The target is YusQ, a probable tautomerase from Bacillus subtilis. Its binding site is the face of a helix, together with nearby loops and part of another helix.

Target sequence: PFVQIHLRSGRSEVWLQKLSRTIHQSMIEEINVPEDDYFQVIRQYEKSEFFYDPFYLQVERTDELIYIHFTLKQSRTTEQKKALYRSIASRIHSELGVRKEDVFIMLAGNQDEDWSFGNGRAQMIE

The starting design is a 94-residue minibinder: GLERIEAQFEKVRAMMADPGVSFSDTDRAFRAFRTSAFAGVRRYPGDPEAVALLKRLIAQANKLLWEYLDRLLAQEARDRASGRGSSSAAARSS

Modelled complex:
């Protein structure tokens, strides 16, 4: 999987490290990601670059909002995905104190042929 | 082989315990240990004692990392409360 994490600036590098590892732990436990299959980026934004609706679908959001975008192989069930969402929100809340309402998750599925892990090779279909 | 990975683990443990060692240096050493340990698990598939040792070291390192990160975050929070961190003044202005 590839994880893109977007949030407002202001967190320490230690806090961001813990965020990254917290998300990865949920992936290991809920969707069977190997521990060393760890590919993430974090981008921090100024206020003028970070937008959200404070109430859409009756979820109250604040400037502490974290967008988490997953790209992963389309092989997980709906139940696994739901468990992942609950686990991530729960762990981020318990470990880092972010409200569950401020954890925003998007998941895009793809296939084995959609990955090149380097060297211009498609390792997953070789 | 395994002795080097064990030495890397002990180096990371010592770095986490030493307040004079930066987070950045400790993180780099931890990543180097993990790279070596996971490569080791793949390199010794016919040696179950070696694999078991490496998996134990990885589990121990993960536990130490969680404790280390928690200690550092607690220290950062104390520094903000006392005014030593640059973000602490903003946090208190509510």
């Amino acid at each position: 999987p590839f994880v893109q994490i977007h949030l407002r600036s202001g967190r320490s590098e230690v806090w961001l490290q813990k965020l990254s590892r917290t998300i990865h732990q949920s992936m290991i436990e809920e969707i069977n990601v190997p521990e060393d299959d760890y590919f993430q980026v974090i981008r921090q934004y100024e206020k003028s670059e970070f937008f959200y609706d404070p109430f859409y679908l009756q979820v109250e959001r604040t400037d502490e909002l974290i967008y988490i975008h997953f790209t992963l192989k389309q092989s997980r069930t709906t139940e696994q995905k739901k468990a992942l969402y609950r686990s991530i929100a729960s762990r981020i809340h318990s470990e880092l104190g972010v409200r569950k309402e401020d954890v925003f998750i998007m998941l895009a599925g793809n296939q084995d042929e959609d990955w090149s892990f380097g060297n211009g090779r498609a390792q997953m279909i070789e | 082989g395994l002795e080097r990975i064990e030495a890397q683990f002990e180096k990371v443990r010592a770095m986490m315990a030493d307040p004079g060692v930066s987070f950045s240096d400790t993180d780099r050493a931890f990543r180097a240990f993990r790279t070596s340990a996971f490569a080791g698990v793949r390199r010794y598939p016919g040696d179950p004692e070696a694999v078991a040792l490496l998996k134990r070291l990885i589990a121990q390192a993960n536990k130490l990392l969680w404790e280390y990160l928690d200690r550092l975050l607690a220290q950062e929070a104390r520094d903000r409360a006392s005014g030593r961190g640059s973000s602490s003044a903003a946090a208190r202005s509510s």

The target helix presents V14, W15, Q17, K18, R21 and T22, with S12 just before it and the acidic E35 and D36 in a neighboring loop. The binder meets this surface with its second and third helices. All structures and binding effects described here are predicted by computation rather than measured in a laboratory. Each design mutates the incumbent, the best binder so far.

## Design 1: position 27

The first mutation is D to S at position 27, in helix 2, where aspartate hydrogen-bonds to target Q17. The design comes out slightly ahead in the prediction and becomes the incumbent. Serine makes no lasting contact in this model, so the contacts do not explain the gain.

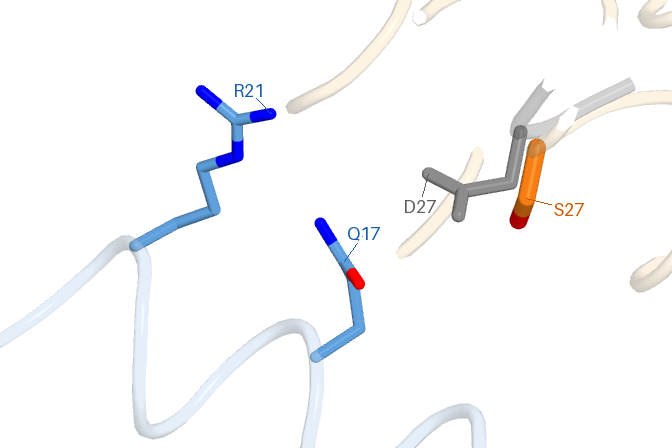
D to S at position 27, with the old side chain gray, the new one orange, and target Q17 and R21 blue. Throughout, dashed lines are the polar contacts of just the one model drawn; the text goes by what most predictions agree on, which may be fewer bonds.

## Design 2: position 89

A to S at position 89 changes a residue late in helix 3 that has no stable target contact. The prediction is level, and the incumbent stays. Serine also sits free, and a new backbone hydrogen bond from binder S93 to target E13 brings no evident benefit.

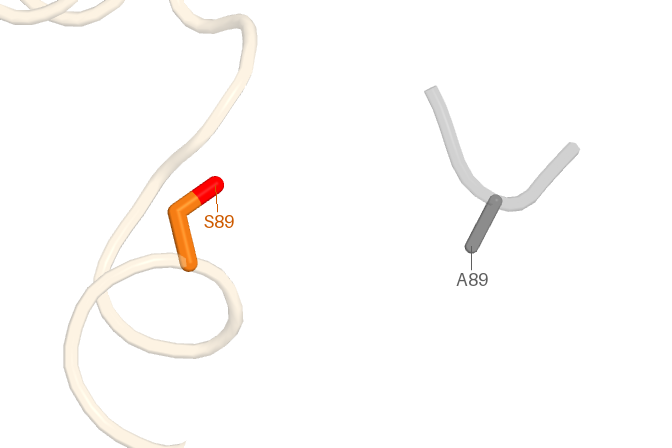
A to S at position 89, with the old binder overlaid on the new pose and no target residue nearby.

## Design 3: positions 34, 73 and 76

This design combines R to Y at position 34, L to F at position 73 and E to H at position 76. The arginine forms a salt bridge with target E35, the leucine rests against target V14, W15 and K18, and the glutamate hydrogen-bonds to target S12.

The result is expected to be a far weaker binder and is dropped. It cannot be placed reliably on the target, and no single mutation can be blamed.

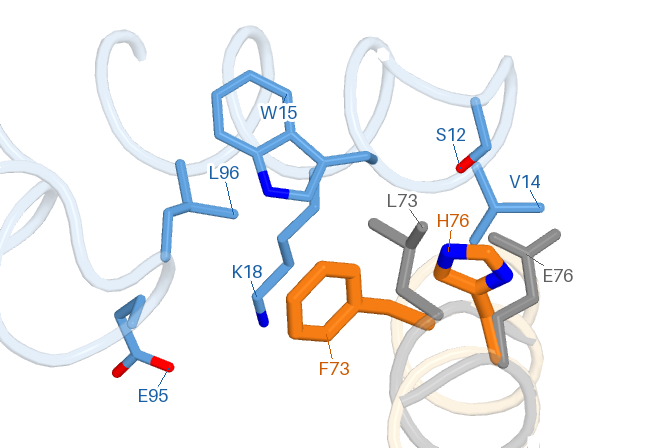
L to F at position 73 and E to H at position 76 near target S12, V14, W15 and K18, with the old binder overlaid on the new pose.

## Design 4: position 69

L to M at position 69 replaces a helix 3 leucine lying against target Q17 and K18. In the prediction this comes out ahead, making it the incumbent. Methionine keeps those contacts and also reaches target V14. Its flexible, unbranched chain probably fits better along the valine and the carbon stems of the polar residues.

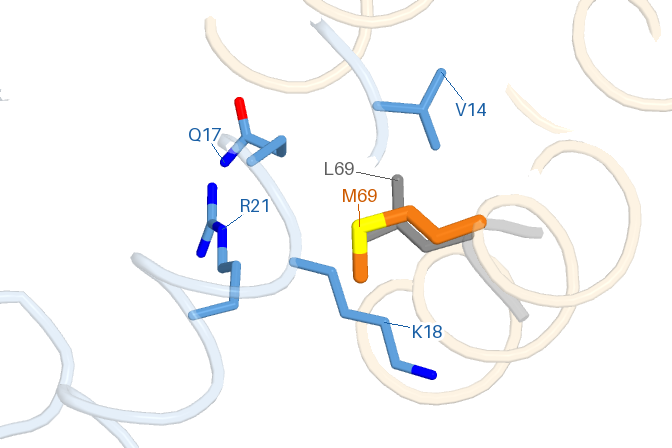
L to M at position 69, beside target V14, Q17, K18 and R21.

## Design 5: positions 29, 30 and 86

The mutations are A to S at position 29, F to Y at position 30 and S to P at position 86. Of the old residues, only the phenylalanine reaches the target, grazing R21.

Predicted binding is about the same, so none is kept. Tyrosine likewise grazes target R21, while binder F38 and N62 lose target E35 and binder R42 loses target D36. Why these losses cost so little is unclear.

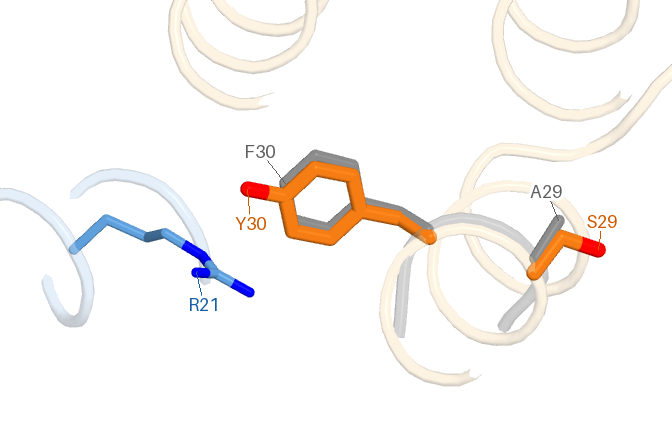
F to Y at position 30 and A to S at position 29, with target R21.

## Design 6: positions 24, 38 and 70

Here S to N at position 24 joins F to R at position 38 and D to A at position 70. The serine brushes target E13, the phenylalanine covers target E35 and D36, and the aspartate forms a salt bridge with target K18.

The design falls far behind in the prediction and is discarded. Asparagine hydrogen-bonds to target E13 and arginine pairs with the loop acids, but alanine only skims target K18. Exposed salt bridges compete with water, so the new ones may not repay the loss of the ring and the aspartate.

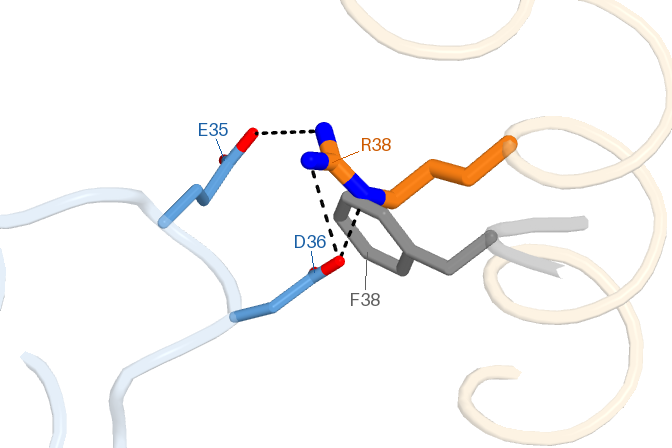
F to R at position 38, with target E35 and D36.

## Design 7: positions 38, 72 and 76

F to W at position 38 comes with L to F at position 72 and E to Y at position 76. The old residues contact, respectively, the target's acidic loop, V14 and S12.

A much weaker binder is expected, and the incumbent stands. The new rings at positions 38 and 72 keep the same partners, while tyrosine gives up the hydrogen bond to target S12 and just reaches target G10. That loss or the added bulk could be responsible.

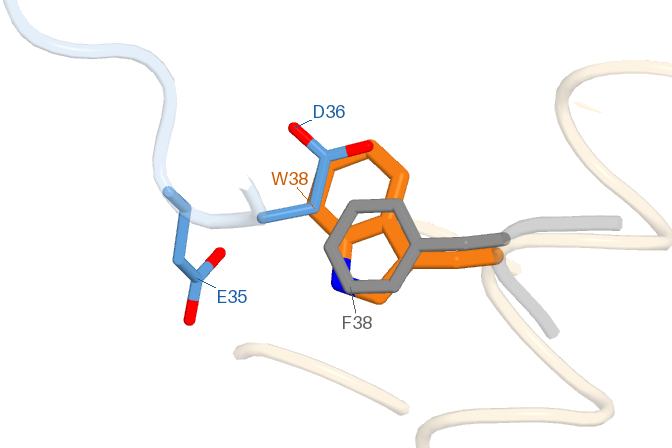
F to W at position 38, beside target E35 and D36.

## Design 8: positions 65, 66 and 73

Helix 3 receives L to W at position 65, W to D at position 66 and L to F at position 73. Binder L65 leans on target R21, binder W66 spans target K18, R21 and T22, and binder L73 covers target V14, W15 and K18.

The prediction puts this design far behind, so it is set aside. Positions 65 and 66 retain only glancing contacts, and phenylalanine trades target V14 for E95 and L96. Losing the broad tryptophan surface at position 66 is a plausible cause, though not an isolated one.

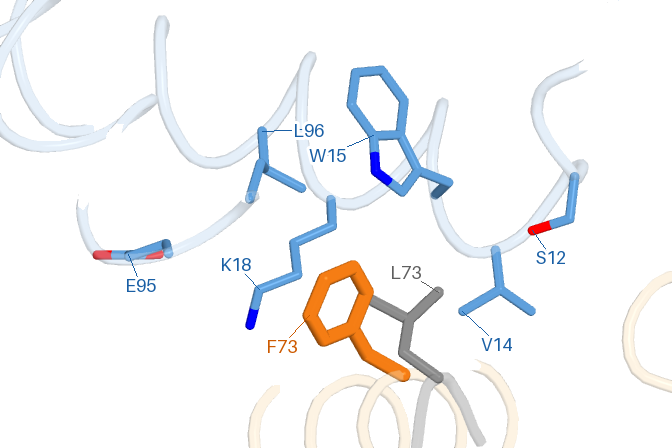
L to F at position 73, among target V14, W15, K18, E95 and L96.

## Design 9: position 86

S to P at position 86 now appears alone, at a serine with no lasting target contact. The design is neither ahead nor behind in the prediction and is not kept. Proline finds no partner either. Since it usually disrupts helices, this end of helix 3 probably matters little to binding.

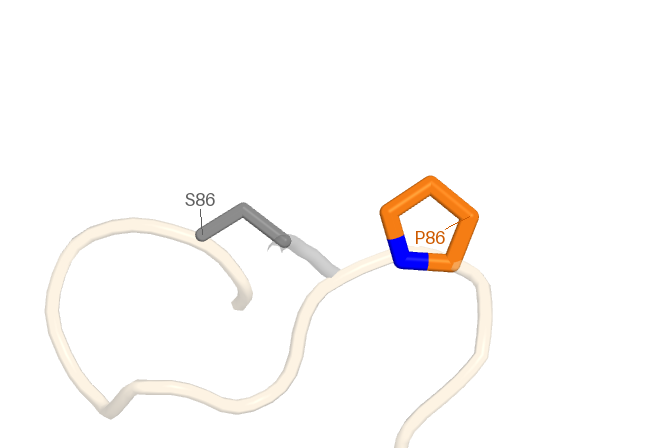
S to P at position 86, with the old binder overlaid on the new pose and no target residue in range.

## Design 10: positions 24, 34 and 70

The design carries S to V at position 24, R to W at position 34 and D to Q at position 70. The serine grazes target E13. The arginine pairs with target E35 but lies near the positive target R21, and the aspartate pairs with target K18 but lies near the negative target E95.

Expected binding is essentially unchanged, and the incumbent remains. Valine still grazes target E13, tryptophan lies against target E35, D36 and Y38, and glutamine makes only light contact. New packing and reduced repulsion may offset the lost salt bridges.

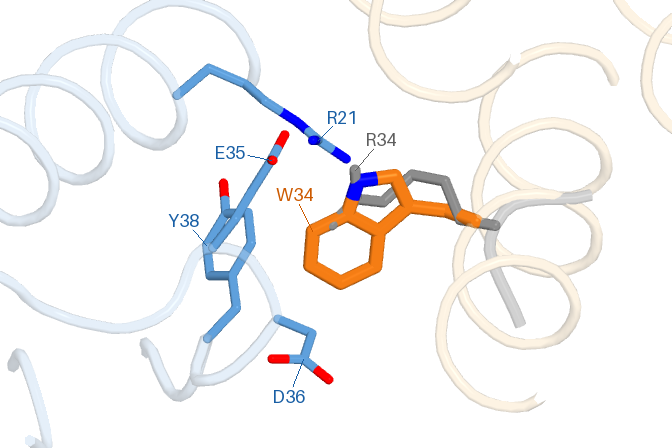
R to W at position 34, with target R21, E35, D36 and Y38.

## Design 11: positions 29, 34 and 65

A to S at position 29 accompanies R to K at position 34 and L to N at position 65. The alanine has no stable target partner, the arginine pairs with target E35, and the leucine rests on target R21.

This design is expected to be a stronger binder, and all three mutations pass into the new incumbent. Serine stays free, lysine keeps the salt bridge while still near target R21, and asparagine only brushes target Q17. Binder S27 also gains a hydrogen bond to target Q17. These contacts do not reveal which mutation helps.

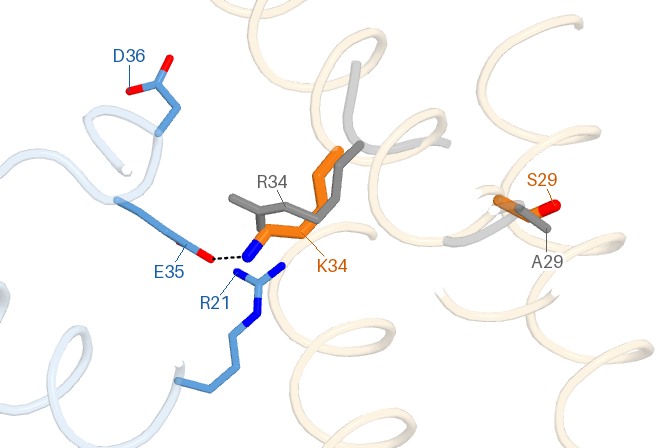
R to K at position 34 and A to S at position 29, with target R21, E35 and D36.

## Design 12: position 29

S to A at position 29 reverts a serine that has no stable target contact. The prediction is a tie, so serine stays. Alanine is equally uninvolved, although contacts shift elsewhere, suggesting that position 29 contributes little to the gain in design 11.

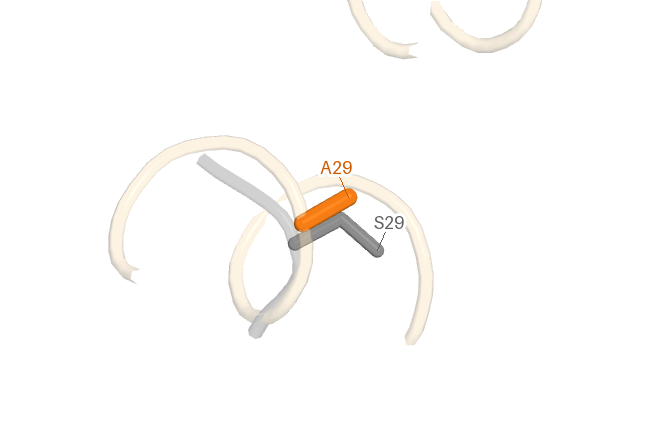
S to A at position 29, with no target residue close enough to show.

## Design 13: position 34

K to R at position 34 reverts the lysine that pairs with target E35. The design comes out behind in the prediction, and lysine is retained.

Arginine makes the same salt bridge, but binder R42 loses target D36 and binder M69 loses target R21. Its larger charged group may be harder to accommodate beside target R21. This comparison gives lysine at least part of the credit for design 11.

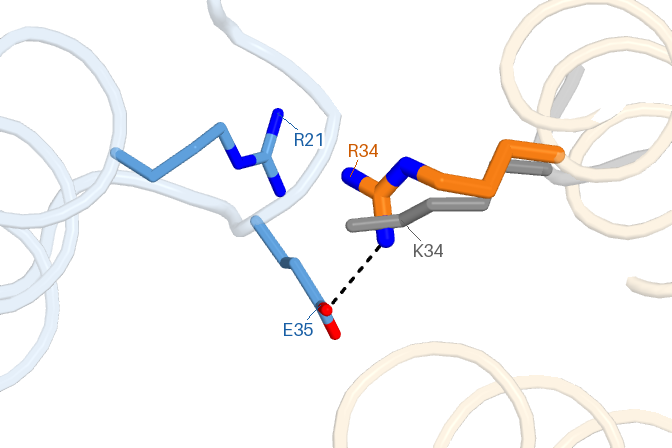
K to R at position 34, near target R21 and E35.

## Design 14: position 76

E to W at position 76 replaces the glutamate that hydrogen-bonds to target S12. A weaker binder is expected, so the incumbent holds. Tryptophan lies against that serine without the bond, and binder M69 loses target R21. Packing here seems a poor substitute for a hydrogen-bond acceptor.

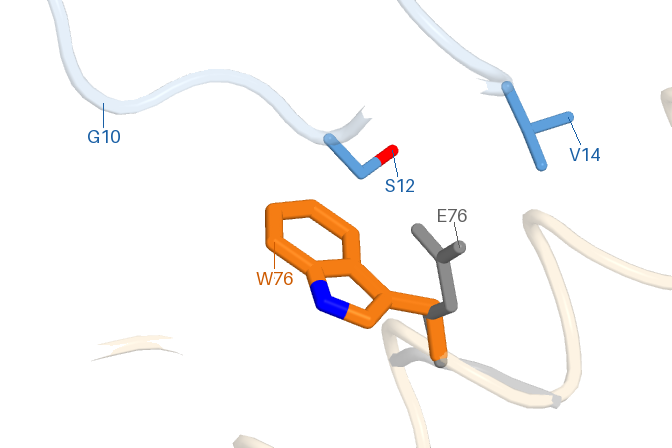
E to W at position 76, with target G10, S12 and V14.

## Design 15: position 66

W to V at position 66 changes the residue spanning target K18, R21 and T22. It finishes slightly behind in the prediction and is not adopted. Valine only skims target K18, probably being too short to cover the surface beneath the ring. New contacts from the binder's tail to target R8 and G10 may soften the loss.

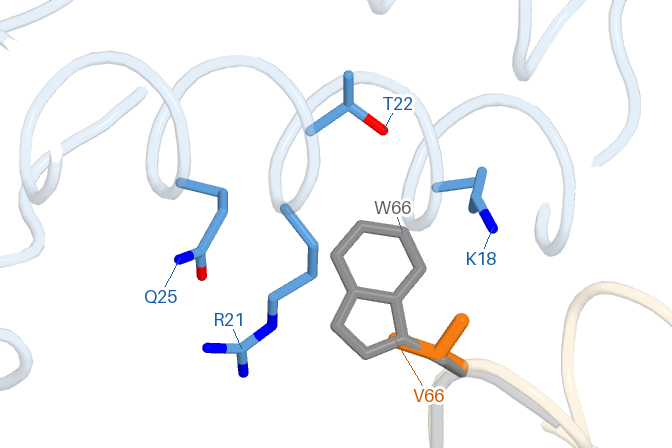
W to V at position 66, facing target K18, R21, T22 and Q25.

## Design 16: position 76

E to V at position 76 again replaces the hydrogen-bond partner of target S12. The design is expected to bind more weakly, and glutamate stays. Valine makes no lasting contact, and binder M69 loses target Q17 and R21. With both large and small replacements behind, the missing hydrogen bond is a likelier cause than size.

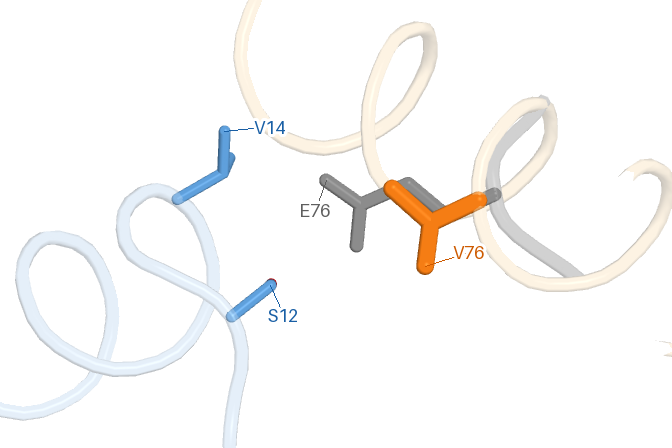
E to V at position 76, near target S12 and V14.

## Design 17: position 34

K to S at position 34 shortens the residue that pairs with target E35 near target R21. The prediction places it slightly behind, leaving the incumbent in place. Serine has no stable target partner, so the salt bridge and the repulsion disappear together, which may explain why the cost is small.

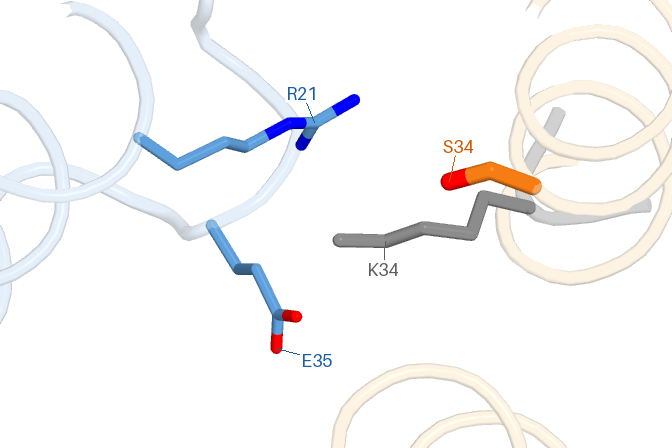
K to S at position 34, with target R21 and E35.

## Design 18: positions 66, 69 and 70

This design makes W to Y at position 66, M to W at position 69 and D to I at position 70. All the old residues contact target K18, and between them the tryptophan and methionine also cover target V14, Q17, R21 and T22.

It comes out far behind in the prediction and is rejected. No reliable bound arrangement emerges. Reshaping these neighbors together may spoil the fit to the target helix, but their effects cannot be separated.

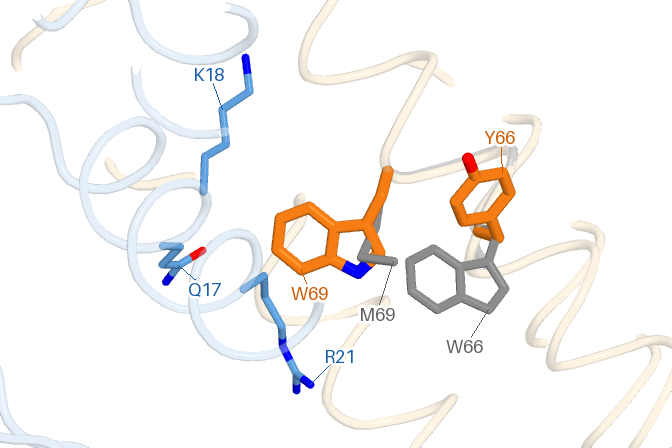
M to W at position 69 and W to Y at position 66 near target Q17, K18 and R21, with the old binder overlaid on the new pose.

## What the predictions favor

The overall best is design 11: GLERIEAQFEKVRAMMADPGVSFSDTSRSFRAFKTSAFAGVRRYPGDPEAVALLKRLIAQANKLNWEYMDRLLAQEARDRASGRGSSSAAARSS

It differs from the start at binder S27, S29, K34, N65 and M69. It is expected to be a far stronger binder than the starting design, and its interface is predicted with confidence.

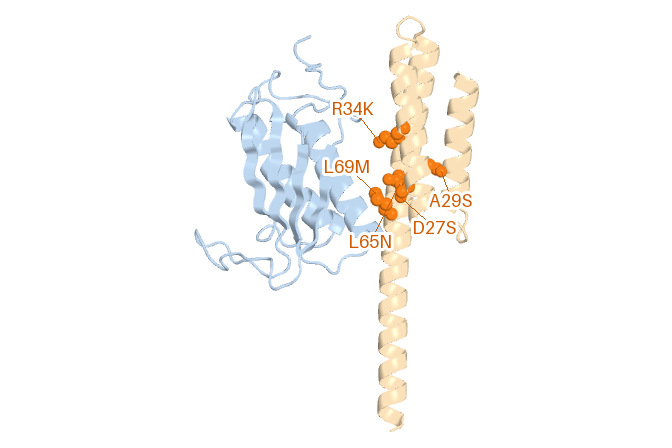
The final complex, with the target pale blue, the binder pale orange and the mutated side chains as orange spheres.

Along the target helix, the predictions favor a nonpolar surface made of binder F23, W66, M69, L72 and L73. Flexible methionine is preferred to leucine at position 69, and broad tryptophan slightly to valine at position 66. Around that surface, they favor a glutamate at position 76 to hydrogen-bond with target S12 and, slightly, a small neutral serine at position 27. Binder D70 pairs with target K18, though it is never tested alone.

At the target's acidic loop, the favored design uses binder K34 and R42 for salt bridges, F38 for packing and N62 for a hydrogen bond. Charge alone is not enough at position 34, where lysine comes out ahead of arginine.

The predictions argue against trading binder E76 for a nonpolar residue, and for caution in replacing several interface residues at once, especially with bulky aromatics. Mutations away from the interface, at binder positions 29, 86 and 89, offer little predicted gain.